# Reading a minibinder's interface with a WbqC family protein

The starting design is a 63-residue minibinder that lays two helices against its target, a WbqC family protein from the Bacteroidota/Chlorobiota group.

Target sequence: MIAVRPPEYFPRLAYVALMMHVDRFVLADTFQYSRQSYQNRTRVRNPDGWQWMSIPLKGGQHGRPIRAVEIDQRTVWLKKHWRALEYNYRSSPYFEWYEPDLRPFFGRTWTHLAEATVASVELVCRMLGLDVSRVRASSLPGSPATTVDVVRVVGGQTLIAPEDVVPVERHHMEDVVAFRYEEPTYRQNFAGFEPGQSVLDVLFNYGPEALAVIEQGLPRLHPS

Starting binder: MTKSEQVKELWYAVNRLRNRLLKEAKGDVELREEIRKEFLPIREGLFALYRKLYREEEREARQ

Folding the sequences together gives this model.
Amino acid sequence: MIAVRPPEYFPRLAYVALMMHVDRFVLADTFQYSRQSYQNRTRVRNPDGWQWMSIPLKGGQHGRPIRAVEIDQRTVWLKKHWRALEYNYRSSPYFEWYEPDLRPFFGRTWTHLAEATVASVELVCRMLGLDVSRVRASSLPGSPATTVDVVRVVGGQTLIAPEDVVPVERHHMEDVVAFRYEEPTYRQNFAGFEPGQSVLDVLFNYGPEALAVIEQGLPRLHPS
Amino acid sequence: MTKSEQVKELWYAVNRLRNRLLKEAKGDVELREEIRKEFLPIREGLFALYRKLYREEEREARQ
């Protein structure tokens, strides 16, 4: 099975759960950038609920492939994001453990969105111990820019896709499996529960057991 | 690499192996529980050692 998804900024549990369900995960940096998506932003917990961590983008990015989208260098977004993580997660059981791995990400300059978001996905996989094959669509022969063309280039693979995008993909190919994920409730370092957070939230609270928490939302599959 | 960094690299390698073994044991509830049970003390030991070394290295770096 193969999944084809745009790179996302420190993605949510469902994104990681999809990665756990495939033999290869294609980071679709050749796709058109989508505004008001998780391509440039993520949610993190705070005492009052949650807040966005959004990568600021230069104007005039519409119609560009994700790999061409440029970050607005006029803002101190790296410092703001790092302070949000420190403030909200310093008291969590595993922030101290992951801090040295995360700090270099927030201590360097990023000029392009895809370089930062792909690096964030790679860092999350490292911290989780997730070993799935990952490749950028731009590194494939012909740099395919649609899901159909990606699957054609990789060849011989069933596409697994989030259930809300399955109707669109089935207009172009027949070998598509729907992925259903029910985000589990888990312990957060503030009162109550706020769904839809970055996987950083579960990493900071569960550390080495984070992947087991994510797995709880996977559909039950029984090999026969 | 610092001593703490070396311990952390080993901890990540142990986690990758554990998760690979769990994936290969999909559908075998008893084997998956055995894998989790046996890896827990190994990871906890490496985590505790990393913390001690990292804190010492941070103190030395402030001098």

All structures and outcomes here come from computation, so they are plausible predictions that no experiment has checked. Residues belong to the binder unless marked as the target's.

On helix 1, K8, E9 and Y12 meet a patch formed by target W97, D101 and R126, while N19 hydrogen-bonds to the target backbone at L128 and G129. On helix 2, F47 and Y50 also rest on target W97, and R43 reaches target P208 and E209. Each design below modifies the incumbent, meaning the best design so far.

## Around target W97 and its charged neighbours

Design 1 makes the swap K8Y, and predicted affinity decreases sharply. K8 lies against target W97, hydrogen-bonds to its backbone and forms a salt bridge with target D101. Tyrosine cannot supply that charge, a likely cause of the loss, although the variant has no reliable placement from which to read new contacts.

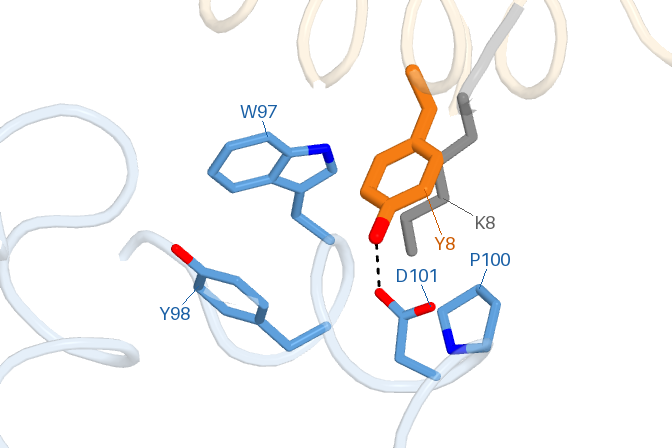
K8Y, with the old side chain in gray, the new one in orange, and target W97, Y98, P100 and D101 in blue. These views use one predicted model apiece and draw its polar contacts as dashes; some don't hold up in repeat predictions, and the text doesn't count them.

Design 2, W11K/Y12F/K23S, brings a large predicted loss. In the incumbent, W11 rests on target W97 and P208, Y12 hydrogen-bonds to target D101, and K23 bonds to the backbone of target V22. The swaps remove a large ring, a hydroxyl and a long reach all at once. The resulting arrangement is uncertain, and no single swap can be blamed.

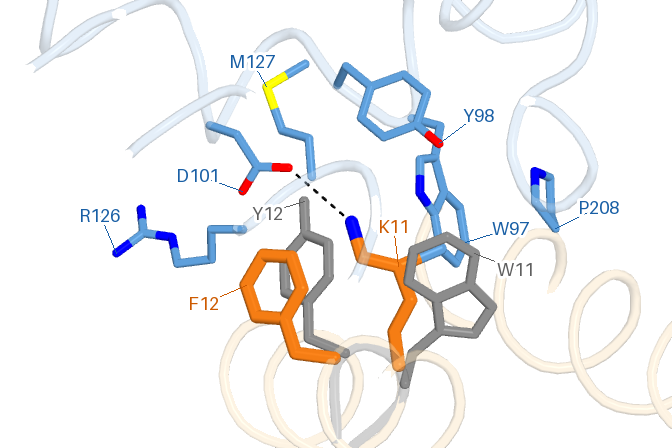
W11K and Y12F near target W97, D101, R126 and P208.

Design 3, K8L, is predicted to diminish binding greatly. Leucine can mimic the greasy stem of lysine but lacks the charged tip that pairs with target D101. Its contacts cannot be assigned with confidence, yet the result suggests that hydrophobic bulk is not enough here.

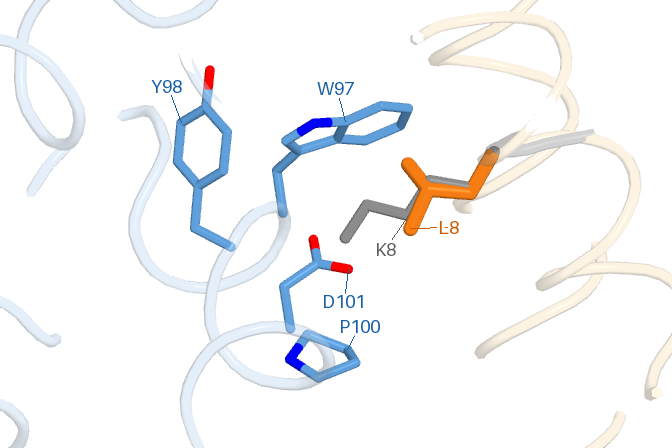
K8L, overlaid on the earlier design's pose, beside target W97 and D101.

With R18L/R32M/Y50R, design 4 has reduced predicted binding. It gives up the arginines that pair with target E209 and E215, along with the Y50 ring on target W97. Any of these could matter, and the modelled complex is too uncertain to separate them.

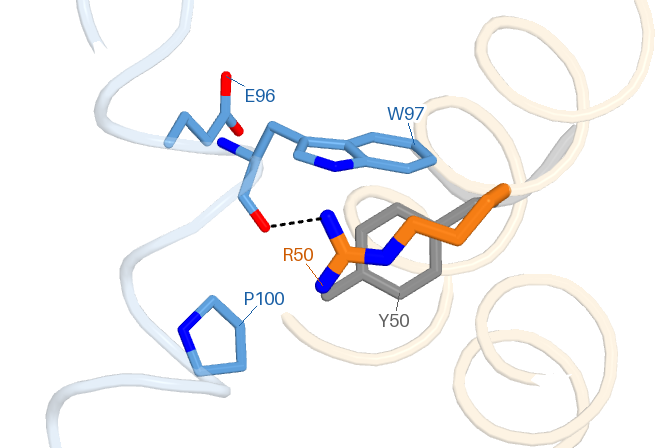
Y50R beside target E96, W97 and P100.

Design 5 carries Y12V/K23R/F47Y, and predicted affinity decreases. Valine is probably too short to cover target D101, R126 and M127 as Y12 does. However, the side chain at target V22 also changes, and the ring on target Y94 and W97 acquires a hydroxyl. No dependable structure settles the cause.

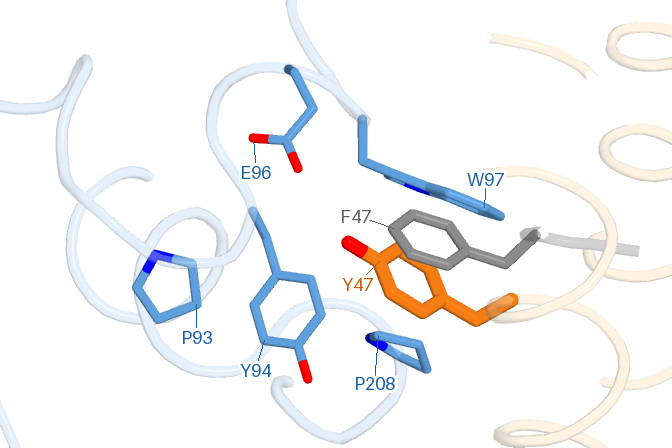
F47Y among target P93, Y94, W97 and P208.

Design 6, E9Q, gives a predicted loss. Glutamine keeps nearly the shape of glutamate but drops the charge behind its salt bridge with target R126. That points to the ion pair as useful, though the variant's position on the target is unresolved.

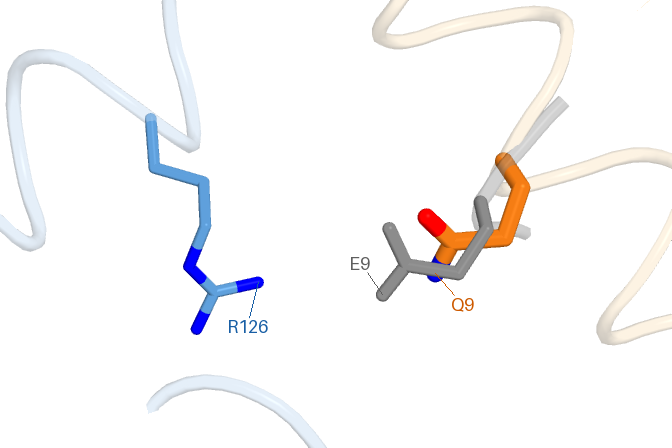
E9Q with target R126.

In design 7, Y50I/R55M, predicted binding is greatly reduced. The incumbent has Y50 on target W97 and R55 paired with target E96. Both ring and charge disappear, and the variant finds no convincing fit. The starting design remains the incumbent.

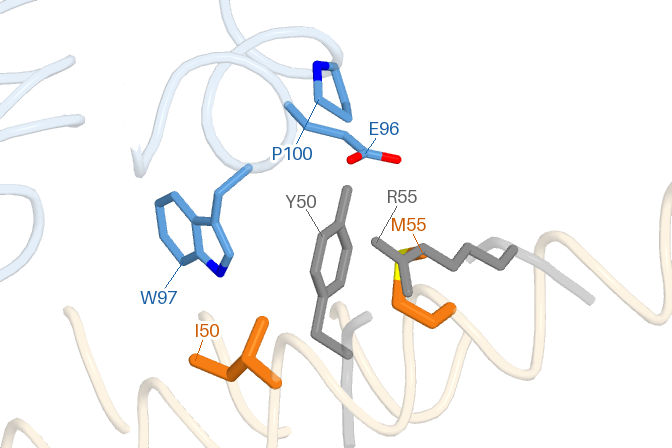
Y50I and R55M near target E96, W97 and P100.

## From target W97 across to P208

Design 8, W11Y/N15Q, brings a large predicted gain and becomes the incumbent. Y11 stays on target W97, while Q15 only brushes target L128, G129 and P208, much as N15 brushes the latter two. Elsewhere, R16 gains contact with target D131, and R43 loses its hydrogen bond to the backbone of target P208. These modest shifts do not explain so large an effect, and the credit belongs to the pair.

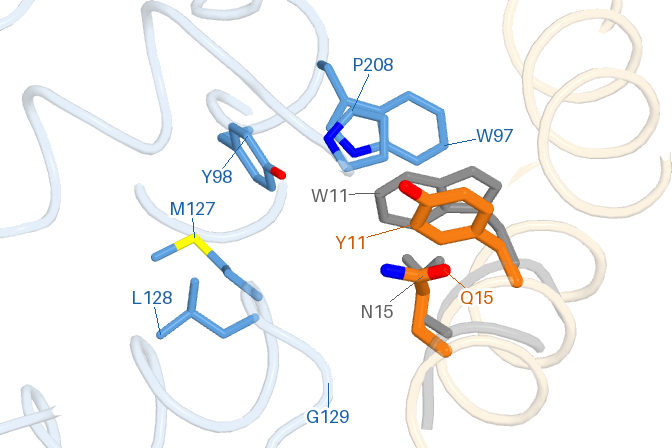
W11Y and N15Q with target W97, L128, G129 and P208.

Design 9, R18Y/R20N/R43K, is predicted to diminish binding and is set aside. Position 18 only grazes target E209 before and after, and K43 preserves the contacts of R43 with target P208 and E209. The clearest change is at position 20, where a salt bridge to target D131 becomes a hydrogen bond. That may be the cost, but the swap is not tested alone.

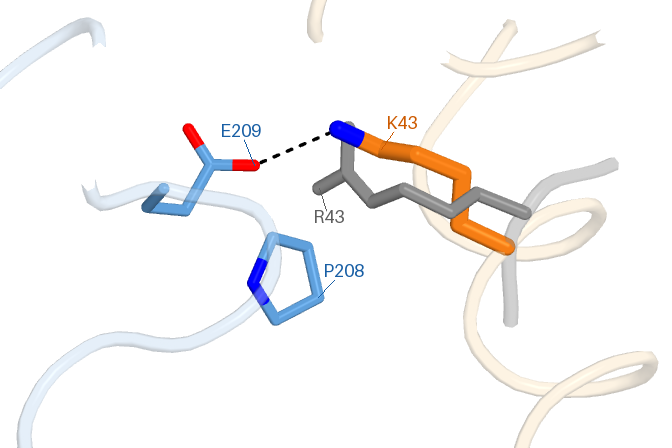
R43K beside target P208 and E209.

Design 10 makes the swap Y50W, and predicted affinity increases. The larger ring keeps contact with target W97 and extends to target E96, which Y54 now touches too. The broader aromatic surface seems to outweigh contacts lost elsewhere: R16 with target D131, R36 with target E215, and R43 with target P208. W50 is carried forward.

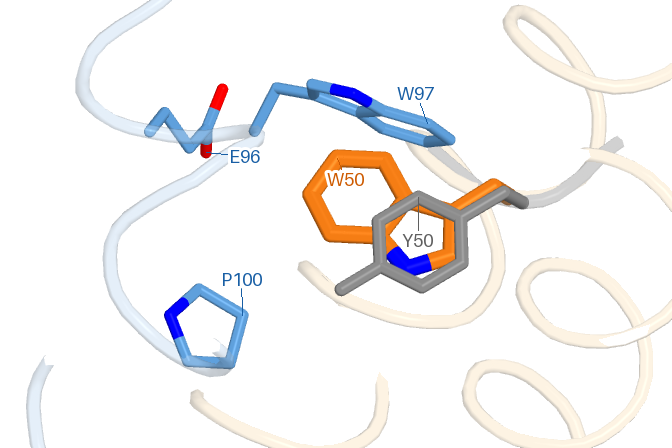
Y50W with target E96, W97 and P100.

Design 11, R43L, is predicted to boost binding and takes over as incumbent. Before the swap, R43 forms a salt bridge with target E209 and once again bonds to the backbone of target P208. Leucine gives up both and simply sits against that proline. Meanwhile Y12 reaches target W97, and Q15 trades a backbone bond at target P208 for one at target M127. Exposed salt bridges compete with water, so a compact nonpolar contact may be worth more here.

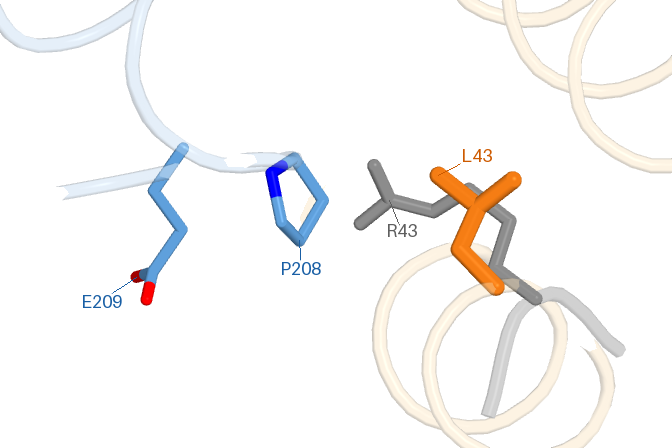
R43L next to target P208 and E209.

With K8N, design 12 shows a predicted loss, so K8 stays. Asparagine still touches target W97 and finds a hydrogen bond to target R126, but loses the bond to the target W97 backbone and the salt bridge to target D101. New helix 2 contacts, including R51 with target E96, do not compensate. As with tyrosine and leucine, the missing feature appears to be a positive charge on a long arm.

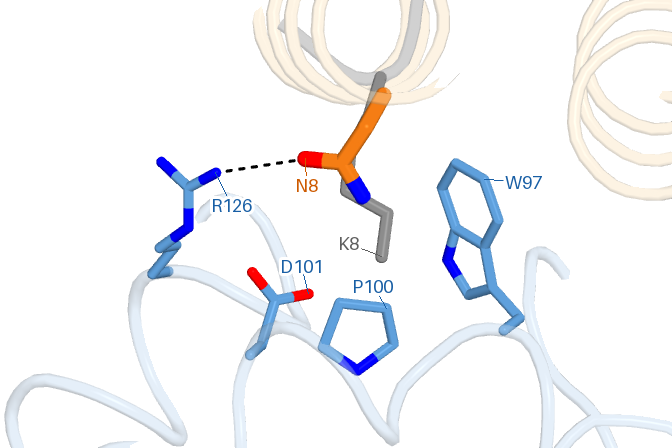
K8N among target W97, D101 and R126.

## Along helix 2

Design 13 combines Q15A/F47I/Y54K, and predicted binding is improved. I47 retains the contacts of phenylalanine with target Y94 and W97 and adds target P208, while E44 settles against target Y94 and P208. In exchange, A15 gives up backbone bonds to target M127 and L128, K54 leaves target E96 and P100, and R55 loses its salt bridge. Better packing around position 47 is a plausible cause, though not an isolated one. All three swaps enter the incumbent.

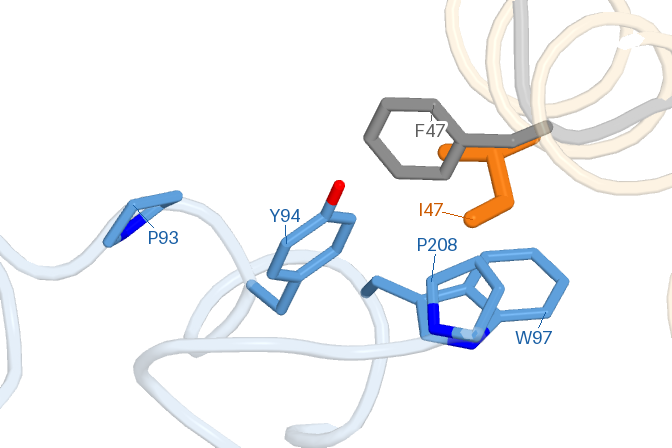
F47I with target P93, Y94, W97 and P208.

Design 14, E57D, leaves predicted binding essentially unchanged. Neither acid makes lasting contact with the target. A salt bridge appears between K54 and target E96 without evident benefit, and the incumbent stands.

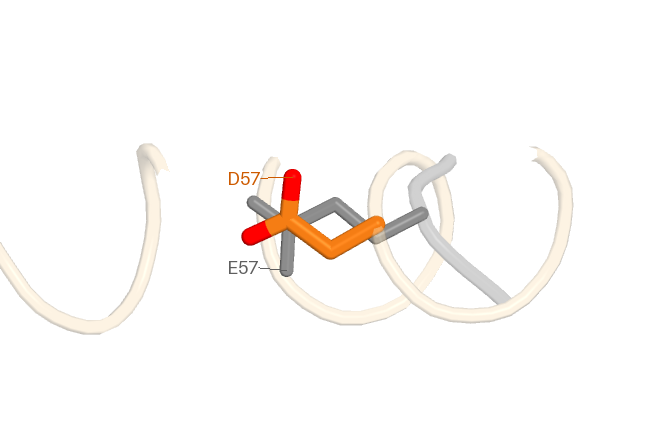
E57D, with no target residue near enough to be drawn.

For design 15, R16Q/E44L, predicted affinity holds about level. Q16 lies on target G129 just as arginine does. L44 keeps target P208 but loses the packing and hydrogen bond with target Y94, so those contacts may be dispensable or offset. Neither swap is kept.

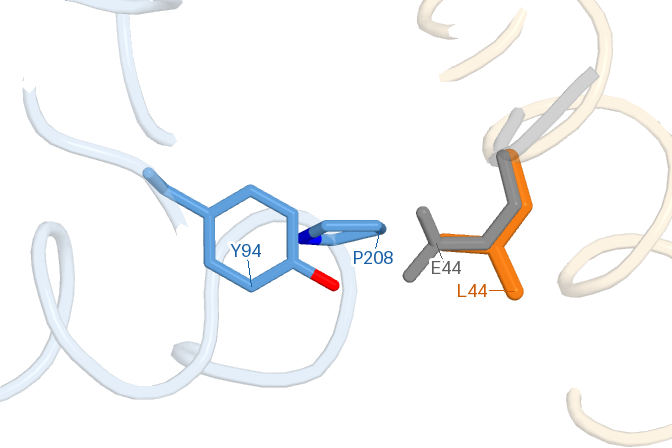
E44L beside target Y94 and P208.

Design 16, L40I, yields no clear predicted gain or loss and is not adopted. Leucine touches target P208 and E209, whereas its isomer touches only the latter. With L43 and I47 also covering the proline, this change of shape may be easy to absorb.

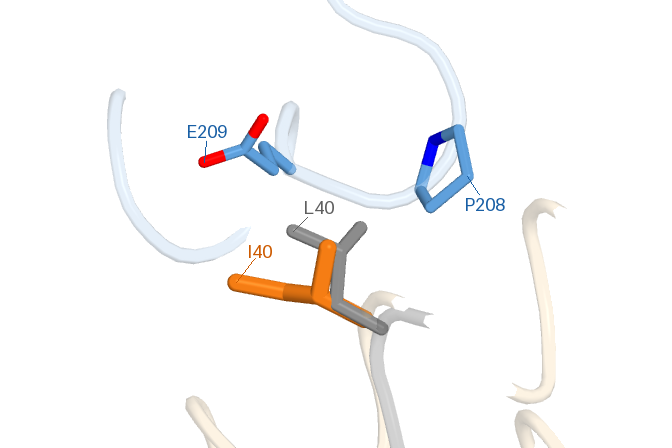
L40I near target P208 and E209.

## Helix 1 beside target R126 to G129

Design 17 carries A15Q/K26P, and predicted binding is about the same. Glutamine regains a backbone bond to target M127 and rests on target L128 and G129, but R20 loses its salt bridge with target D131. Position 26, in the binder's loop, has no stable target contact either way. Added contacts need not add up to an advantage, and the incumbent is retained.

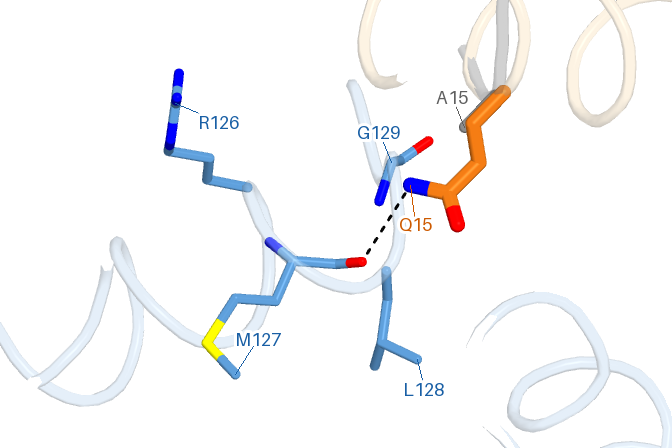
A15Q alongside target M127, L128 and G129.

Design 18, Y12M/A15H, is predicted to be roughly neutral for binding and is not carried forward. M12 keeps only target R126 among the partners of tyrosine, and K8 loses its packing against target D101. H15 adds packing and a backbone hydrogen bond at target L128, so the two swaps may cancel.

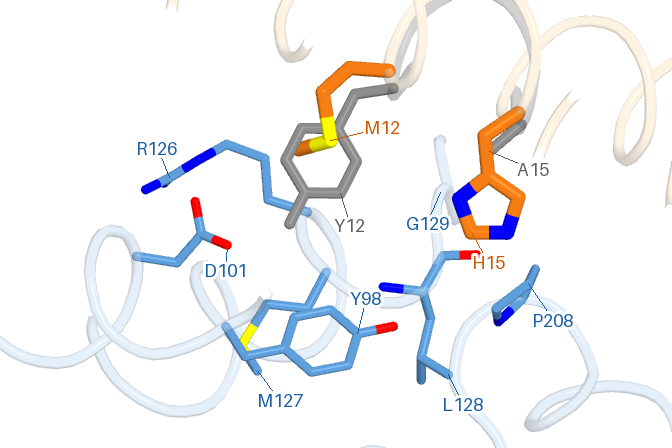
Y12M and A15H with target D101, R126, M127 and L128.

## The whole interface

The best design overall is design 13, which carries W11Y/N15A/R43L/F47I/Y50W/Y54K relative to the start. It shows a large predicted gain over the starting design, and its interface is modelled with confidence.

Its sequence: MTKSEQVKELYYAVARLRNRLLKEAKGDVELREEIRKEFLPILEGLIALWRKLKREEEREARQ

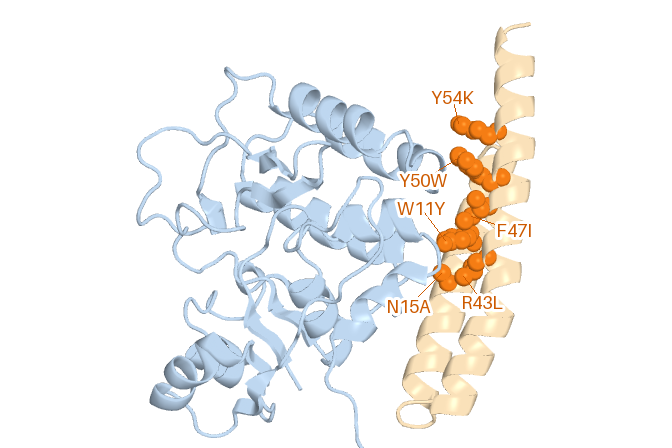
The whole final complex, with the target in pale blue, the binder in pale orange and side chains that differ from the start as orange spheres.

On helix 1, the predictions favor complementary charges: lysine at position 8 for target D101 and the target W97 backbone, and glutamate at position 9 for target R126. Single swaps support both. Y11 on target W97 and P208, Y12 at target D101 and R20 at target D131 also belong to the favored design, but their evidence comes only from combined swaps, and methionine is tolerated at position 12 alongside H15.

On helix 2, the predictions favor nonpolar cover for target Y94, W97 and P208. Tryptophan at position 50 and leucine at position 43 each give a predicted gain alone, and isoleucine at position 47 fits the same pattern as part of a group. Positions 15, 16, 26, 40, 44 and 57 appear more forgiving.

The predictions argue against neutralizing K8 or E9 and, less directly, against removing the aromatic rings at positions 11 and 50. They also caution against keeping every salt bridge on principle: beside target P208, a leucine that packs is favored over an arginine that pairs.